# An antibody Fv against the RelE toxin

The target is the addiction module toxin RelE from the Parcubacteria group: MEIVFSNARAQKFFENIDKHIRPRVVRGLELLERYGNALGMPHSKALGGGLFELRIIGITHIRFVYAFSRNRIFILHIFHKKTVRIAQHDIAYARAQFKAWRRGIA

The starting binder is an antibody Fv: VH: EVQLVESGAEVKKPGSSVKVSCKASGGSFSNGAYTWVRQAPGQGLEWVGGFIPKAVGGNYAQKFQGRVTITADESTSTAYMELTSLTSEDTAVYYCARGENPFGGWFDPWGQGTLVTVSS VL: DIQLTQSPSSLSASVGDRVTITCQASQDIFDSLNWYQQKPGKAPNLLIYDADELHTGVPSRFRGSGSGTDFTFTISSLQPEDIATYYCQQHYDYPPTFGQGTRLEIK

Folding the sequences together gives this model.
Amino acid sequence: MEIVFSNARAQKFFENIDKHIRPRVVRGLELLERYGNALGMPHSKALGGGLFELRIIGITHIRFVYAFSRNRIFILHIFHKKTVRIAQHDIAYARAQFKAWRRGIA
Amino acid sequence: EVQLVESGAEVKKPGSSVKVSCKASGGSFSNGAYTWVRQAPGQGLEWVGGFIPKAVGGNYAQKFQGRVTITADESTSTAYMELTSLTSEDTAVYYCARGENPFGGWFDPWGQGTLVTVSS
Amino acid sequence: DIQLTQSPSSLSASVGDRVTITCQASQDIFDSLNWYQQKPGKAPNLLIYDADELHTGVPSRFRGSGSGTDFTFTISSLQPEDIATYYCQQHYDYPPTFGQGTRLEIK
Repeated sequence: MEIVFSNARAQKFFENIDKHIRPRVVRGLELLERYGNALGMPHSKALGGGLFELRIIGITHIRFVYAFSRNRIFILHIFHKKTVRIAQHDIAYARAQFKAWRRGIA
Repeated sequence: EVQLVESGAEVKKPGSSVKVSCKASGGSFSNGAYTWVRQAPGQGLEWVGGFIPKAVGGNYAQKFQGRVTITADESTSTAYMELTSLTSEDTAVYYCARGENPFGGWFDPWGQGTLVTVSS
Repeated sequence: DIQLTQSPSSLSASVGDRVTITCQASQDIFDSLNWYQQKPGKAPNLLIYDADELHTGVPSRFRGSGSGTDFTFTISSLQPEDIATYYCQQHYDYPPTFGQGTRLEIK
């Protein structure tokens, strides 16, 4: 499945990821691209509303929120995880990005 | 626009299998997510499973896991759903639909439905 | 699985009437609810997605509203061609599930 960054904020975050951890991040995205909708725990967790959290093994401070649309994977939000659980405002932001995308294809 | 045409009605005996087809036209088959929803006579709608052509496996509702397989033939733009170990409870109209994604989302468009009757 | 309960199960109304159908989810699904129309002998058609967004080509007499657990589908002025069964469907959590349907008849 092709991975697409749904917005410039997410793409810029990805481009600025520290070069020392970037190979692990890229490897996590390659797993997502390869397994798509079959990717499960520990790498992926459903968040509801068609949203999923991608977890990169060995990296605990960065999280990706993504969704599926047709045959593609949309990276909706990338952020620094400041607590054990994802903050509600990060989930709400990702949900809003996905809703805007759905309006554009409806 | 994508249009979906399904195979004709089938009558099956308990314990047998059925394989129904869904031919897509008017759009890119490889870029779609395809799903099956069934409706028993006089009953509501039930999601069976979803599939993306060339993806790694399909997603199936728990009650169908192990009995259903959704596959595709890119050369004919046709998806197939095979349901095994049929019982009378499997008598239904089987609709194919294009899903927003392999887990569901919205369903649009729909095929015309294939009636599968399972009787002894 | 998320259960959706529609009310009423059936109703009759006259042409020109305002028709209201409700859908209640067994948990908070935010706005992840769609509405479908199924005319007798036909496949369902998508009318409304994400609670209140009208699908392309759907007449403006159809409207959806609600969030959380309580959702409403309204036809502002019933037409003869609106004879159908109406279904709500959630896409908040796997697997997608449907309400039991509401059969609408014209008096």

The site spans the target's strands around G48, F52 and F68, the loops carrying N37, G49 and R70, and a basic helix bearing R95, K99, R102 and R103. Antibody residues are marked VH or VL and numbered sequentially along each chain, not by an antibody scheme.

All structures and binding effects here are computed, and would need experiments to confirm them. Each round mutates the best design so far, the incumbent, and is judged against it.

## Round 1: VH P102E/VL T56H

VH P102, in CDR-H3, packs against target N37, while VL T56, in CDR-L2, only grazes target A106. Following these mutations, the binder is predicted to hold the target far less tightly. No reliable pose emerges. Losing the rigid proline may loosen the loop, but the two effects cannot be separated.

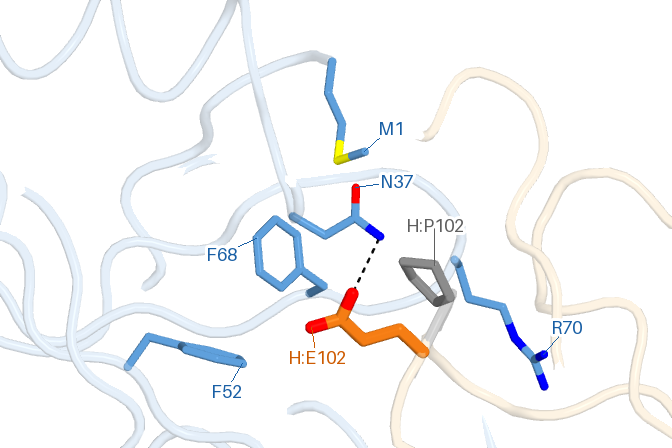
VH P102E near target N37, F52, F68 and R70, with the old side chain gray, the new one orange and target residues blue. Throughout, dashed lines are the polar contacts of just the one model drawn; some don't hold up in repeat predictions, and the text doesn't count them.

## Round 2: VH E100H

VH E100, in CDR-H3, forms a salt bridge with target R102 and a backbone hydrogen bond with target R70. For the histidine variant, the modelled interface binds much worse. Its position on the target is uncertain, but a largely neutral imidazole probably cannot replace a carboxylate as the arginine's partner.

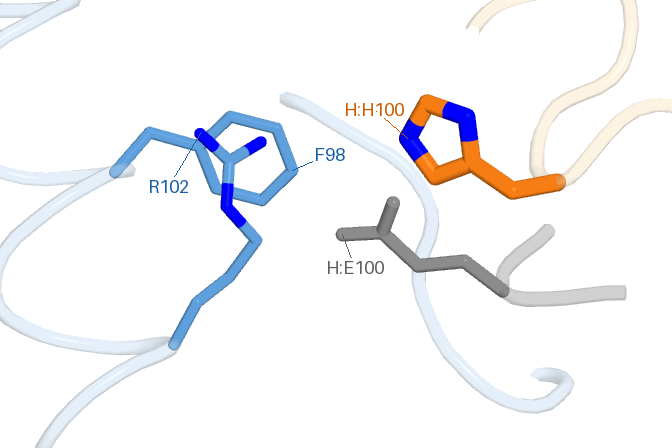
VH E100H with target F98 and R102.

## Round 3: VL H91L

VL H91, in CDR-L3, lightly brushes target G49, G50 and R102. With the incumbent as the baseline, leucine lowers predicted affinity, and the complex cannot be modelled with confidence. Leucine's side chain cannot form hydrogen bonds, which may matter beside an arginine and exposed backbone.

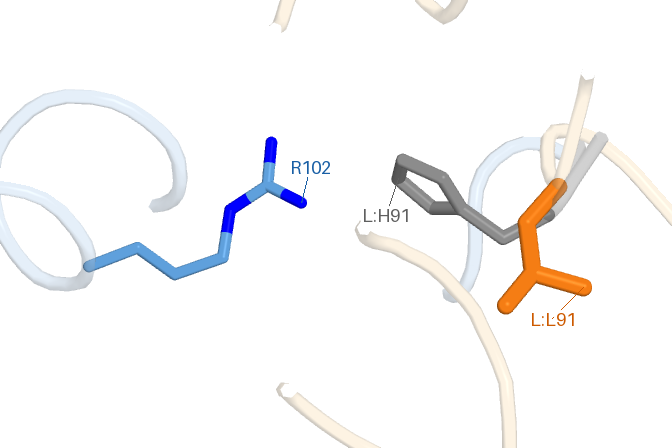
VL H91L beside target R102.

## Round 4: VH V56E

VH V56, in CDR-H2, makes only glancing contact with target R34, Y35 and A38. With glutamate here, the binder is expected to bind less tightly. There is no dependable structure to show why. An acid might pair with target R34, but it could also be costly to desolvate against the neighbouring tyrosine and alanine.

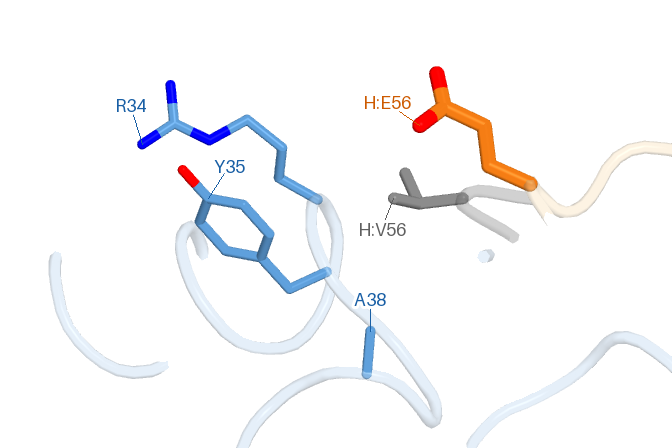
VH V56E with target R34, Y35 and A38.

## Round 5: VH A55V

VH A55, also in CDR-H2, sits at the edge of contact with target N37. The valine variant binds worse in the prediction and has no well-defined pose. A branched side chain may crowd the loop, though so faint an original contact explains little.

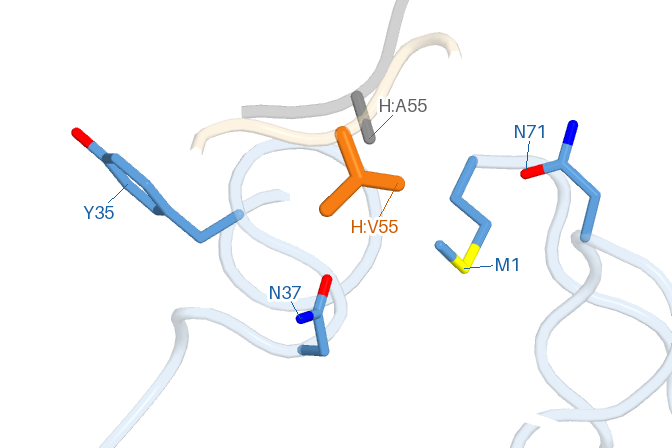
VH A55V near target M1, Y35, N37 and N71.

## Round 6: VH N31G/P102A

VH N31, in CDR-H1, rests against target N71 and hydrogen-bonds to it, and VH P102 lies against target N37. Relative to the incumbent, the pair lowers computed affinity sharply, leaving the binding geometry unresolved. Glycine removes a polar side chain and both mutations free the backbone, so either could be responsible.

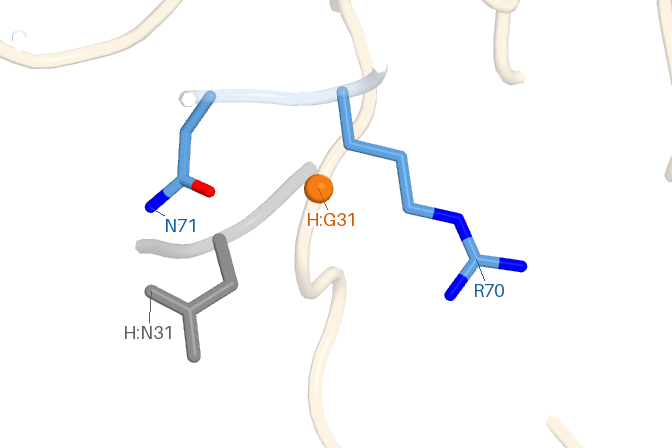
VH N31G, laid onto the incumbent's pose, with target R70 and N71.

## Round 7: VH P102Q

Here the proline against target N37 is replaced on its own. Following VH P102Q, the binder is predicted to bind far less tightly, again without a trustworthy pose. Acidic, small and neutral polar replacements have all appeared in much poorer variants, although only glutamine is tested alone. The shared loss is the ring, which probably holds CDR-H3 in shape.

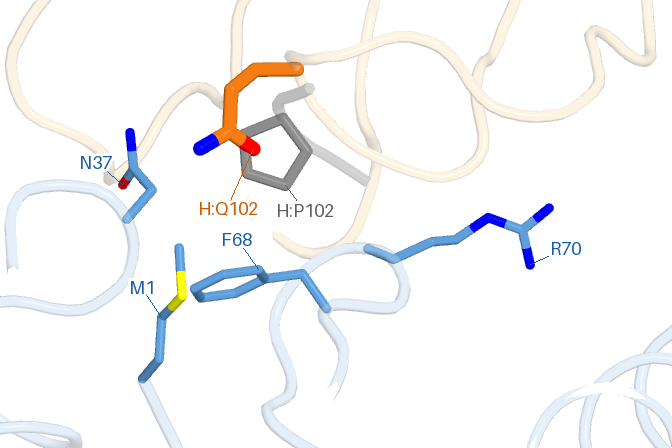
VH P102Q among target M1, N37, F68 and R70.

## Round 8: VL Y92W

VL Y92, in CDR-L3, lies over target G48 and G49 and shares a backbone hydrogen bond with G49. For the tryptophan variant, the computed interface binds worse. The new contacts cannot be placed reliably, but the larger indole may be hard to fit against this stretch of target backbone.

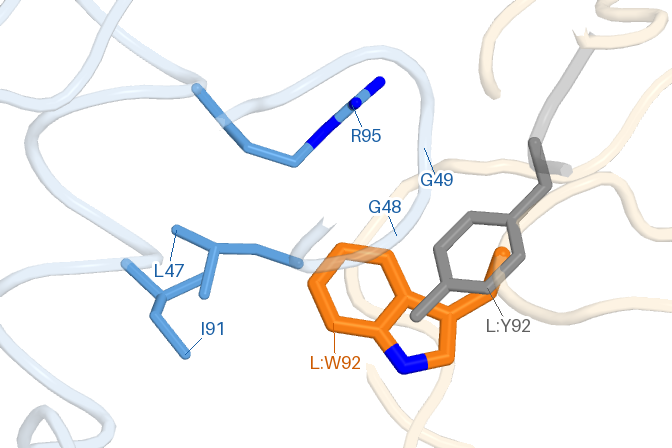
VL Y92W near target L47, G48, G49 and R95.

## Round 9: VL Y49H

VL Y49, a framework residue just before CDR-L2, packs against the target's terminal A106. Against the incumbent, histidine greatly lowers predicted affinity, and no convincing pose is found. The smaller, more polar ring may cover the end of the target helix less well, though that contact alone hardly explains so large a loss.

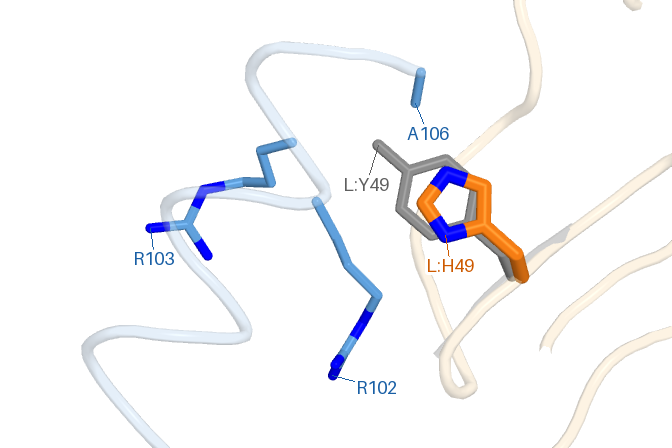
VL Y49H, laid onto the incumbent's pose, with target R102, R103 and A106.

## Round 10: VL Y92S

This mutation removes the ring that covers target G48 and G49. With serine in its place, the binder is predicted to bind more tightly, and the variant becomes the incumbent.

VL S92 keeps the backbone hydrogen bond to target G49, adds one to G50, and bonds to the G49 backbone through its hydroxyl. Glycines leave their main chain exposed, and a small polar residue can probably approach it more closely than a ring can. Elsewhere, VH E100 gains a hydrogen bond to target S69, VH P102 meets target F68 and VH N31 meets target R70, while VH I52 loses target M1. The whole Fv may have settled differently.

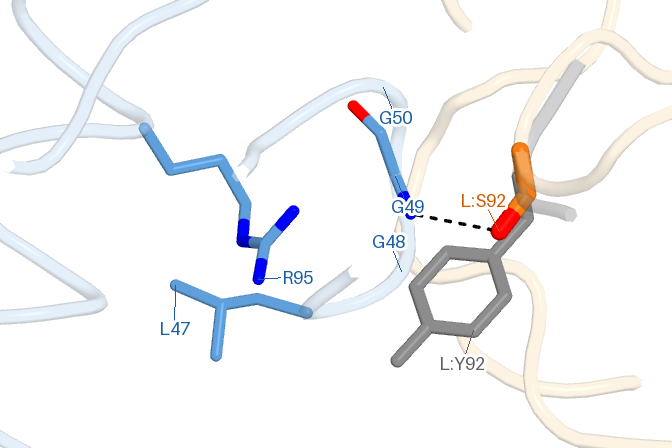
VL Y92S with target L47, G48, G49, G50 and R95.

## Round 11: VH K54N/VL F30W

VH K54, in CDR-H2, has no persistent target contact. VL F30, in CDR-L1, packs against target G48, G49 and R95. For the double variant, the modelled interface binds about the same, so the incumbent stays.

VH N54 is likewise out of contact. VL W30 retains target G49 and R95 but loses G48, and VL D31 gains a salt bridge with target R95. These shifts may roughly cancel.

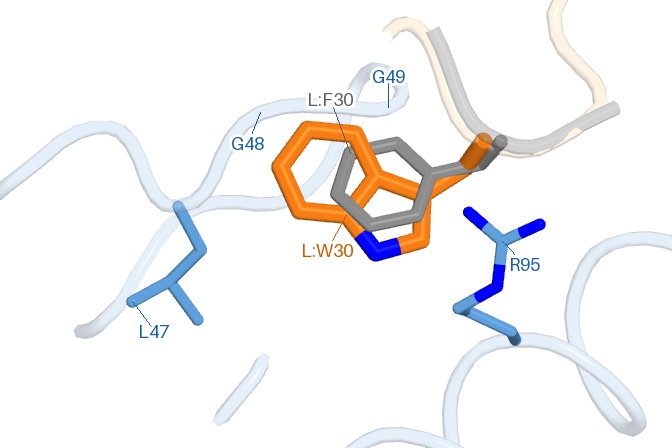
VL F30W with target L47, G48, G49 and R95.

## Round 12: VH N101S

VH N101, in CDR-H3, packs against target F68. With the incumbent as the baseline, serine lowers computed affinity. VH S101 still reaches F68, but VH N31 loses its contact with target R70. The shorter side chain may support the surrounding loops less well in this setting, although the contacts give only a weak explanation.

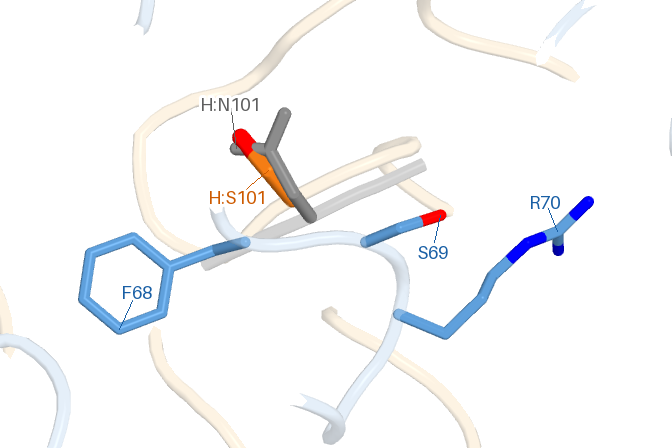
VH N101S beside target F68, S69 and R70.

## Round 13: VL S92F

VL S92 is hydrogen-bonded to the backbone of target G49 and G50. Following the change to phenylalanine, the binder is expected to bind less tightly.

VL F92 covers target G48 and G49 much as tyrosine did, keeping only the backbone bond to G49. VH E100 loses its hydrogen bond to target S69, and VL F30 loses target G48. The ring seems to undo the close approach that serine allows.

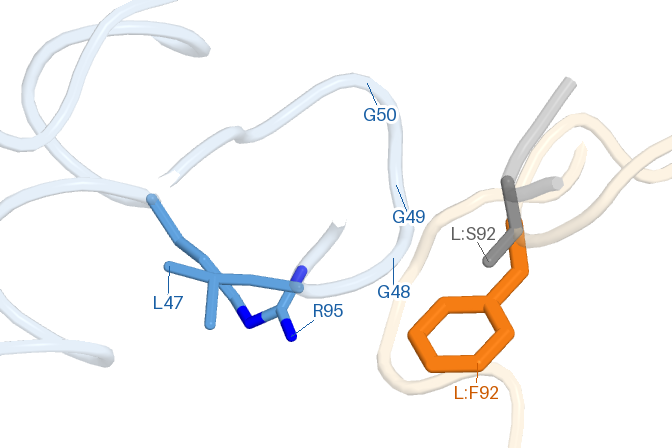
VL S92F with target L47, G48, G49, G50 and R95.

## Round 14: VH R98D/N101S

VH R98, at the base of CDR-H3, has no lasting target contact in the incumbent, though it lay near the like-charged target R70 in the starting design. VH N101 rests on target F68. For this variant, the interface is predicted to bind better, and both mutations are carried forward.

VH D98 makes no stable contact either, VH S101 only skims target F68 and R70, and VH N31 again loses target R70. Since VH N101S alone is unfavorable, the comparison points to VH R98D, at least alongside that serine. Exchanging a positive charge for a negative one probably suits this basic surface even at a distance.

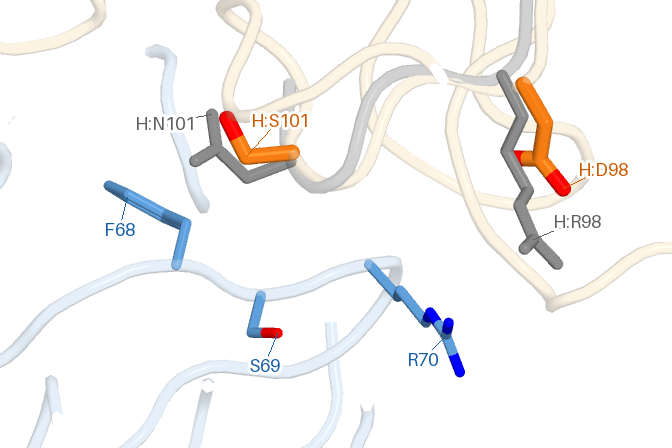
VH R98D/N101S with target F68, S69 and R70.

## Round 15: VL S92F

The serine bonded to target G49 and G50 is now replaced in the incumbent carrying VH R98D/N101S. Against that baseline, phenylalanine lowers predicted affinity steeply.

VL F92 packs against target G48 and keeps just the backbone bond to G49. VL F30 loses both of those glycines, and VH N31 no longer packs against target N71. There are gains: VH D98 forms a salt bridge with target R70, VH E100 packs against target R102, and VL T56 bonds to the backbone of target A106. They apparently cannot offset the poorer fit at the glycines.

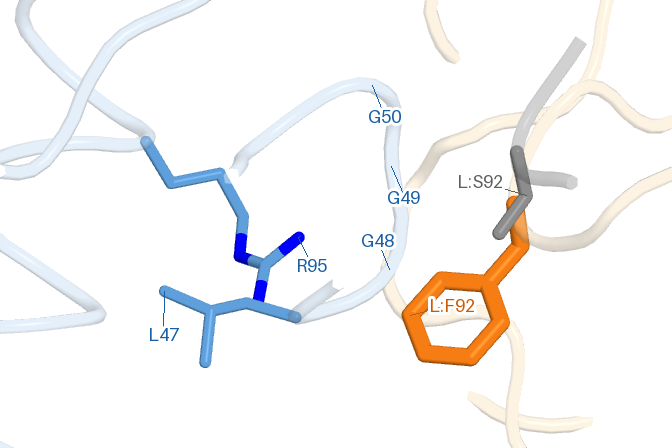
VL S92F with target L47, G48, G49, G50 and R95.

## Round 16: VH F103G

VH F103, in CDR-H3, nestles against target N37, F52 and F68. With glycine here, the binder is predicted to bind far less tightly. VH G103 keeps no consistent contact with the target. Removing the ring probably leaves the aromatic patch uncovered and makes the loop more flexible.

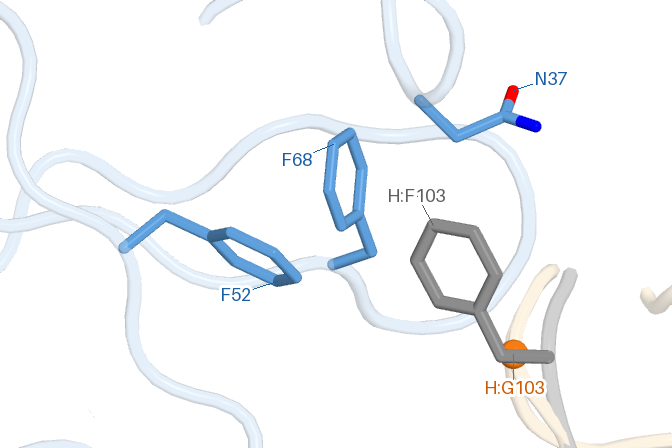
VH F103G with target N37, F52 and F68.

## The resulting design

The best design carries VH R98D/N101S and VL Y92S: VH: EVQLVESGAEVKKPGSSVKVSCKASGGSFSNGAYTWVRQAPGQGLEWVGGFIPKAVGGNYAQKFQGRVTITADESTSTAYMELTSLTSEDTAVYYCADGESPFGGWFDPWGQGTLVTVSS VL: DIQLTQSPSSLSASVGDRVTITCQASQDIFDSLNWYQQKPGKAPNLLIYDADELHTGVPSRFRGSGSGTDFTFTISSLQPEDIATYYCQQHSDYPPTFGQGTRLEIK

It is predicted to bind far better than the starting Fv, with moderate confidence in the modelled interface.

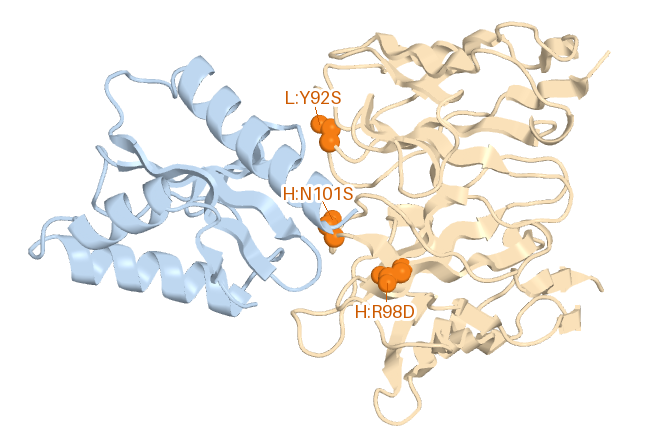
The final complex, with the target pale blue, the binder pale orange and side chains that differ from the start as orange spheres.

## What this target wants from a binder

The predictions favor a CDR-H3 with an aromatic ring at VH 103 against target F52 and F68, proline at VH 102, and glutamate at VH 100 to pair with target R102. At the target's G48 to G50 segment, they favor a small hydrogen-bonding residue at VL 92: serine outperforms tyrosine and phenylalanine, and tryptophan trails tyrosine. Nearby VL 30 appears to accept either phenylalanine or tryptophan.

The basic face of the target is met by acids. In the final model, VL D31 and VL D52 pair with target K99, VL D50 with target R102, and VL E53 with target R103, though none is tested by mutation. Aspartate is preferred to arginine at VH 98, at least with serine at VH 101. The end of the target helix is covered by VH W106 and VL Y49, where tyrosine does much better than histidine, and VL H91 hydrogen-bonds to target R102.

The predictions disfavor bulk at VL 92 or VH 55, leucine at VL 91, and loss of the CDR-H3 glutamate, proline or phenylalanine. Nor does an acid help everywhere: at VH 56, beside target Y35, valine is the better choice.